Designing a minibinder against the enamine deaminase RidA

The starting design is a 94-residue minibinder that rests two helices against RidA, an enamine deaminase from Actinomycetes. All structures and binding effects here are computed estimates that experiments would have to confirm.

Target sequence: MVRHVDVPGVGDPRRFGYAQAVTAGGLLYISGQLGIDEDYQPVSDSFDEQAYRALENVRRVLSAAGGGFEHLVSMTIYLTDMRTAPRFFEIRREILGDTLVSSTAVAVSGLPLPNLQVEVQCVALAPSHPAA

Starting binder sequence: GFSKKEINDLAKKAYRVNREFAKKNPGVPKVQIVKISFLISDAVVIVANAGSKKEAEDNVRKAFDDFIKKHPASDEVLDFLEELLDIFVDFIYQ

The binder's first helix follows the target loop from D6 to G9 and reaches toward target E38 and R60. Its second helix lies along the target helix bearing E49, Y52, E56, R59 and S63, and also meets target E94 and I95. Each design adds binder mutations to the best design so far, the incumbent, and is compared with it.

Q: Would you keep the A11V and S37Q design or drop it?

A: Drop it; predicted binding suffers badly. Binder A11 touches target P8, and valine reaches G9 as well, while binder Y15 trades its G9 contact for a hydrogen bond to target R60. Q37 still meets target E56 but lacks serine's hydrogen bond. Crowding at the loop or the missing bond could be responsible.

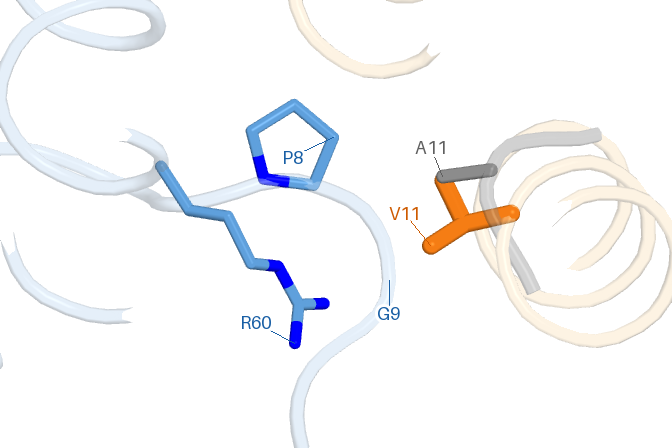
A11V is shown by target P8, G9 and R60, with the old side chain gray, the new one orange and target residues blue. Here and below, any dashes link polar atoms that lie close in one sampled model; a bond that most other predictions lack is treated as absent in the text.

Q: How would you characterise the impact of Y15F and V31L on the bound state?

A: The modelled bound state is essentially unaltered, and the incumbent stays. Without tyrosine's hydroxyl, binder F15 leaves target G9 but still lies against R60. Binder L31 touches target E94 as valine does. The hydroxyl seems dispensable.

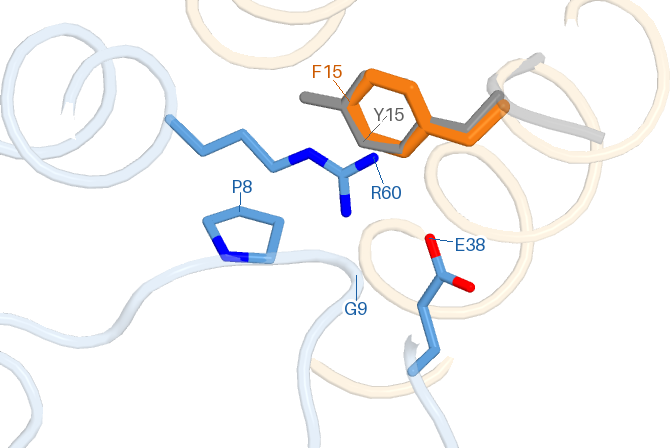
Y15F is shown with target P8, G9, E38 and R60.

Q: Could you tell me whether the S37D and D42Y design loses or gains affinity?

A: It loses a great deal of predicted affinity, and no reliable bound arrangement emerges. In the incumbent, binder S37 hydrogen-bonds to target E56, and binder D42 forms a salt bridge with target R59 and hydrogen-bonds to S63. Aspartate at 37 would put one acid beside another, while tyrosine at 42 cannot supply the charge for R59.

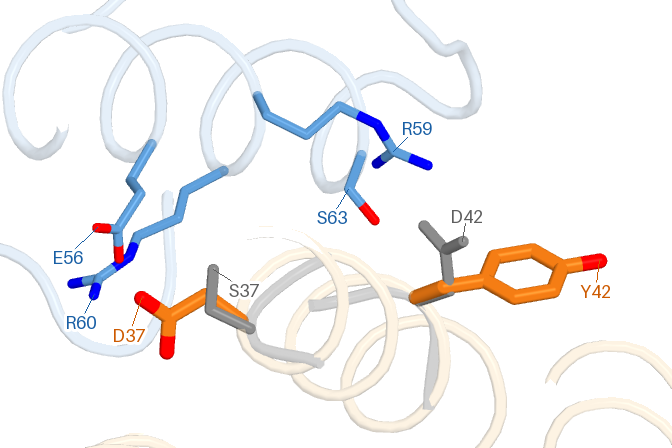
S37D and D42Y are laid onto the earlier design's pose, by target E56, R59, R60 and S63.

Q: Could K30L and V31Q weaken the interaction with the target?

A: Yes, they are predicted to weaken it. Binder L30 still touches target E49 and Y52 but loses lysine's salt bridge to E49. Binder Q31 adds a hydrogen bond to its neighbour, target E94, and reaches Y52. These gains apparently fail to cover the cost of the pair.

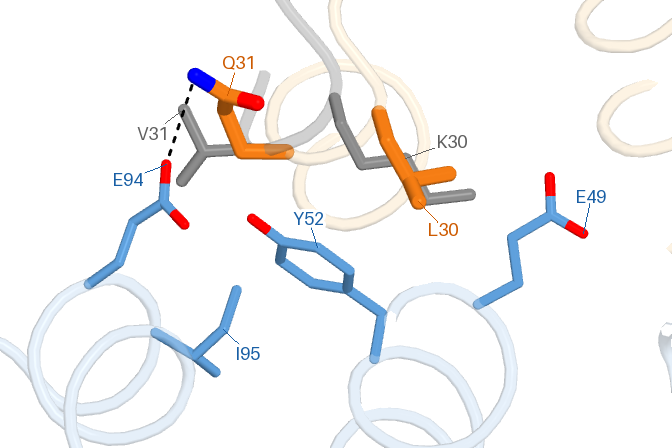
K30L and V31Q are shown with target E49, Y52, E94 and I95.

Q: True or false: the D42Q and V45Q design binds less tightly than the incumbent.

A: True, it is predicted to bind far less tightly, with no dependable placement on the target. Glutamine at binder 42 can hydrogen-bond but has no charge for target R59. At 45 it replaces a compact valine resting against target S63. With D42 replaced in both this design and the D42Y one, that salt bridge looks important.

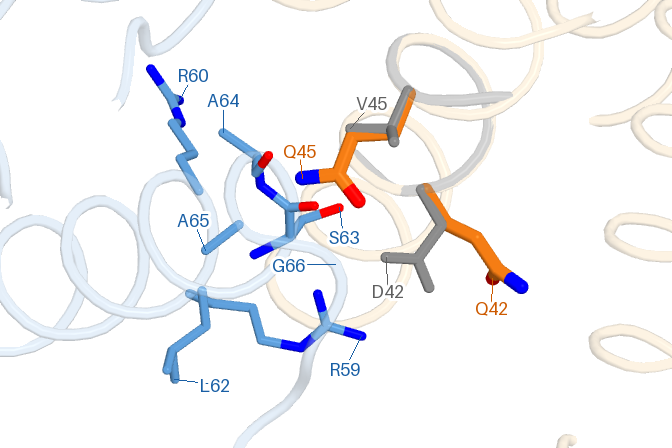
D42Q and V45Q are laid onto the earlier design's pose, by target R59, R60 and L62 to G66.

Q: Would you keep or drop the design with N8D and V34A?

A: Keep it; predicted binding improves, making it the incumbent. Binder D8 retains asparagine's hydrogen bond to the backbone of target G9. Binder A34 touches only target E56, whereas valine also reaches Y52 and I95, and binder K30's salt bridge to target E49 becomes a simple contact. The contacts do not explain the gain, though a smaller residue at 34 may let the helix settle better.

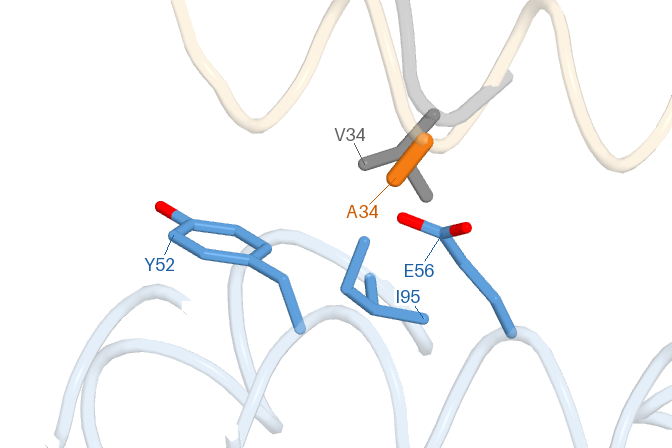
V34A is shown with target Y52, E56 and I95.

Q: What do D8N and A11M do to the bound state?

A: The modelled bound state is destabilised. Restoring asparagine at binder 8 keeps the hydrogen bond to target G9. Binder M11 extends beyond target P8 to G9 and R60, while binder S37 loses its hydrogen bond to target E56. Bulk at 11 may shift the binder, or aspartate may be preferable at 8.

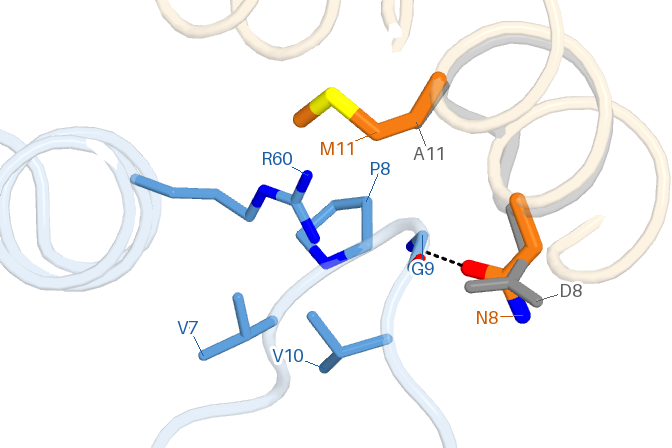
A11M and D8N are shown with target V7 to V10 and R60.

Q: Does the K35M and F38L design lose or gain affinity relative to the incumbent?

A: Predicted affinity falls sharply, and the binding position becomes uncertain. Binder K35 only grazes target E94, whereas binder F38 nestles among target E56, R59, F69 and I95. That makes F38L the likelier cause: leucine is hydrophobic too, but may not fill the space as a flat ring does.

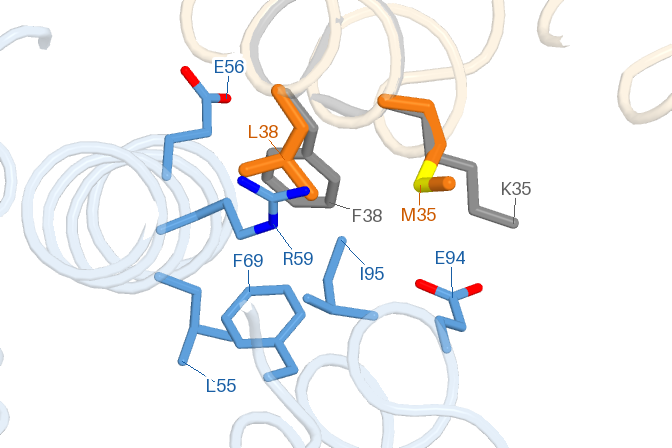
F38L and K35M are laid onto the earlier design's pose, by target L55, E56, R59, F69, E94 and I95.

Q: Might K4E and I7A weaken the interaction?

A: Yes, the prediction is weaker binding. Binder K4 forms a salt bridge with target D6; glutamate instead brings a like charge close to D6, although it pairs with target R14. Binder A7 still meets target P8, with less nonpolar surface than isoleucine offers. Either could loosen the hold on the loop.

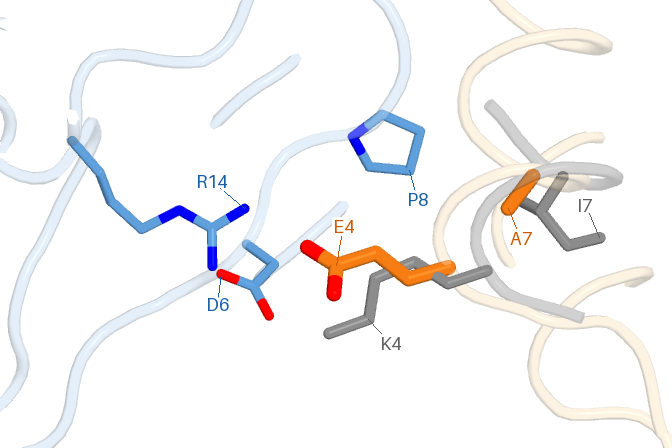
K4E and I7A are shown with target D6, P8 and R14.

Q: True or false: the D8H and F38K design binds less tightly than the incumbent.

A: True, and by a wide predicted margin; the binder finds no trustworthy position. Histidine replaces binder D8, the hydrogen-bonding partner of target G9. Lysine at binder 38 would put a charge where the ring meets target F69 and I95, close to the positive R59, which is probably costly.

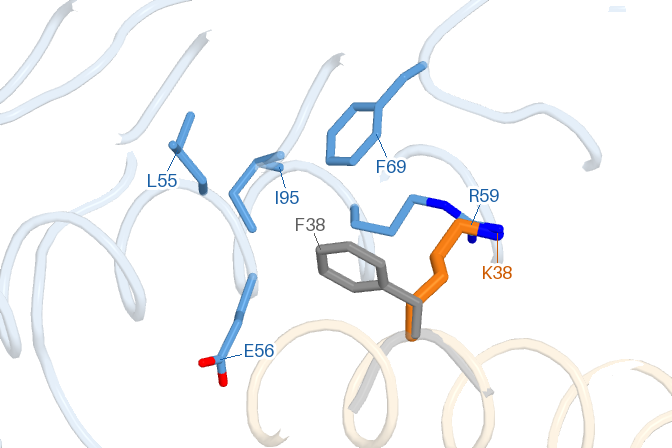
F38K is laid onto the earlier design's pose, by target L55, E56, R59, F69 and I95.

Q: Is the A11R and F38Q design one to keep or to drop?

A: Drop it; predicted binding is much poorer, and the model cannot place it with confidence. Arginine needs far more room than binder A11 takes beside target P8. Glutamine at 38 is uncharged, but still a polar substitute for a ring against target F69 and I95. Every replacement of binder F38 so far points to its importance, though each has a companion mutation.

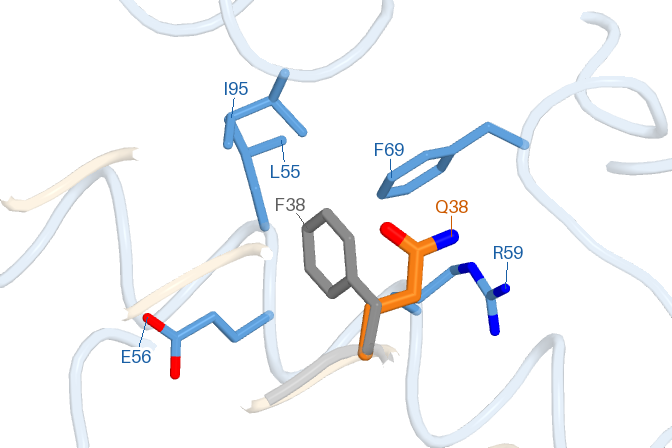
F38Q is laid onto the earlier design's pose, by target L55, E56, R59, F69 and I95.

Q: How would you describe the effect of D8Y and V31I on the bound state?

A: It is predicted to be destabilised. Binder Y8 lies against target P8 and G9 but gives up the hydrogen bond to the G9 backbone. Binder I31 spreads from target E94 to Y52 and I95. Elsewhere, binder K12 gains a salt bridge to target D39, and binder S37 loses its bond to target E56. The lost hydrogen bonds may outweigh the additions.

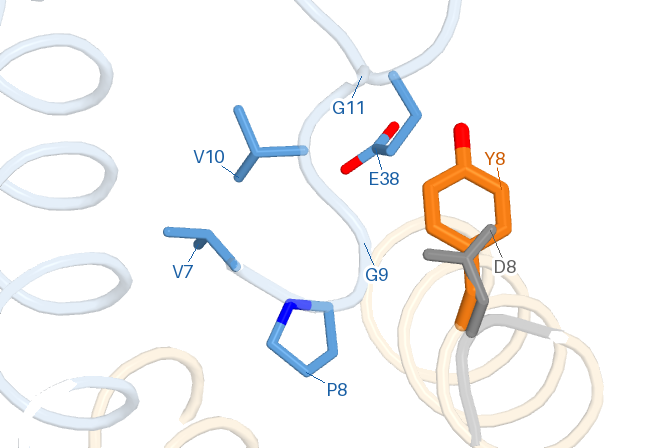
D8Y is shown with target V7 to G11 and E38.

Q: Do K4H and Y15K lower or raise affinity?

A: They lower predicted affinity. Binder H4 hardly reaches target D6, so lysine's salt bridge is gone. Binder K15 keeps tyrosine's contact with target E38 but leaves R60. Since phenylalanine is tolerated at 15, a ring against the arginine may be what that position contributes.

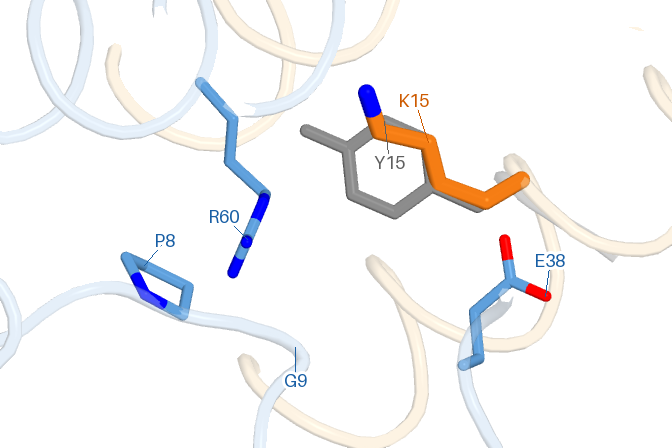
Y15K is shown with target P8, G9, E38 and R60.

Q: Could A14L and K30M weaken the interaction with the target?

A: Unlikely; they are predicted to strengthen it, and this design becomes the incumbent. Binder M30 keeps lysine's contacts with target E49 and Y52 and adds D48. Neither residue at binder 14 has a lasting target contact, so any help from leucine is probably indirect. Binder S37 loses its hydrogen bond to target E56, suggesting that bond is not essential.

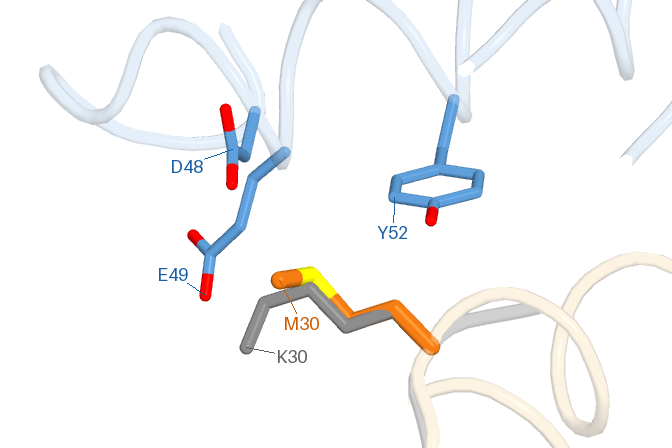
K30M is shown with target D48, E49 and Y52.

Q: True or false: the A11L and V31A design binds less tightly than the incumbent.

A: True, its predicted binding is far weaker. Binder L11 adds target G9 to alanine's contact with P8, and the smaller binder A31 still touches target E94. Further off, binder S41 loses touch with target R60, and binder V44 with target P8. Leucine may be wedging the partners apart, although V31A could share the cost.

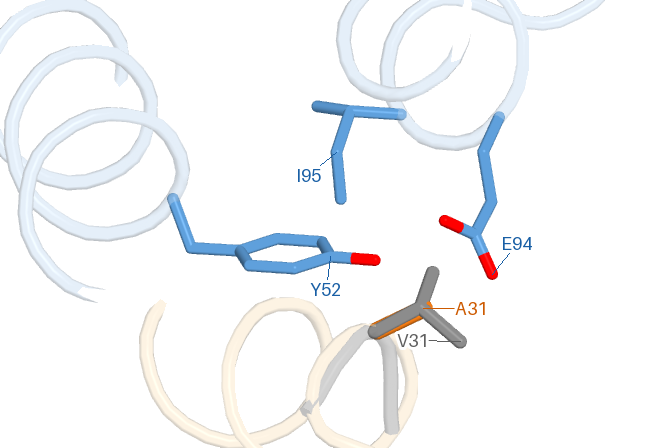
V31A is shown with target Y52, E94 and I95.

Q: Would you keep the R19E and M30R design or drop it?

A: Keep it; predicted binding improves, so it takes over as incumbent. Binder R19 pairs with target E38 but sits near the like-charged R53. E19 forms a salt bridge with R53 instead, and binder R16 takes up target E38. Binder R30 gives up methionine's contact with target D48, stays against Y52, and forms salt bridges with E49 and E56. Better charge matching plausibly explains the gain.

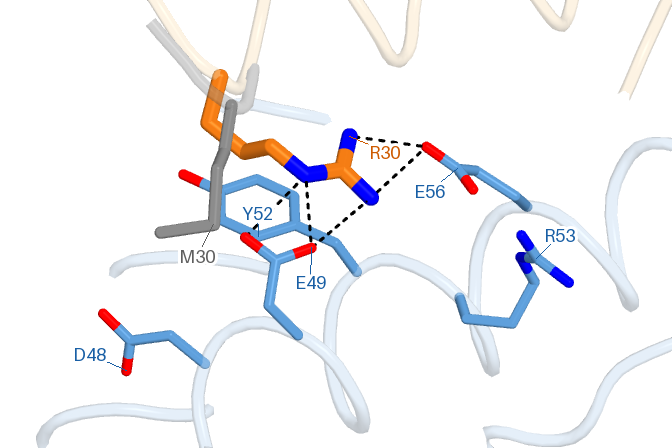
M30R is shown with target D48, E49, Y52, R53 and E56.

Q: How do K12R and V31I affect the bound state?

A: The modelled bound state is destabilised, and the incumbent stays. Binder R12 keeps lysine's contact with target E38 but touches P8 instead of G9. Binder I31 adds target I95 to valine's contact with E94. These modest shifts do not explain the loss, though both designs containing V31I fare worse.

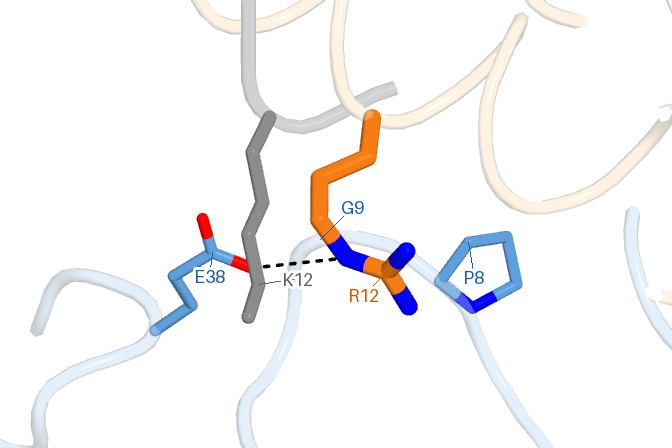
K12R is shown with target P8, G9 and E38.

The best design overall carries N8D, A14L, R19E, M30R (following K30M) and V34A. Its interface is modelled with confidence, and it is predicted to bind far better than the start.

Final binder sequence: GFSKKEIDDLAKKLYRVNEEFAKKNPGVPRVQIAKISFLISDAVVIVANAGSKKEAEDNVRKAFDDFIKKHPASDEVLDFLEELLDIFVDFIYQ

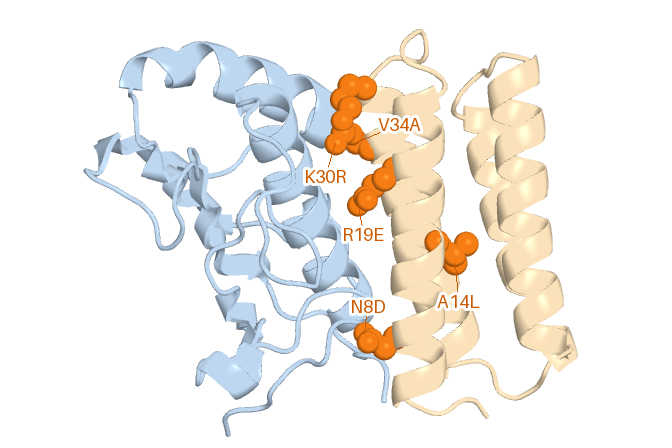
The whole final complex is shown with the target pale blue, the binder pale orange and side chains that differ from the start as orange spheres.

Because the mutations come in pairs, preferences at single positions remain inferences. On the binder's second helix, the predictions favor an aromatic F38 against target F69 and I95, and an acidic D42 engaging target R59 and S63. They also favor a long, positive R30 reaching target E49 and E56, a small A34, and valine or leucine at 31.

On the first helix, they favor a positive K4 for target D6, a hydrophobic I7 and a small A11 against target P8, and D8 hydrogen-bonded to the backbone of target G9. Further along, they favor a ring at 15 against target R60 and an acid at 19 for target R53, with binder R16 pairing with target E38 and D39.

The predictions argue against replacing binder F38 or D42, enlarging binder A11, or placing acids beside target D6 or E56. Extra contacts alone are a poor guide; fit and complementary charge appear to matter more to this target.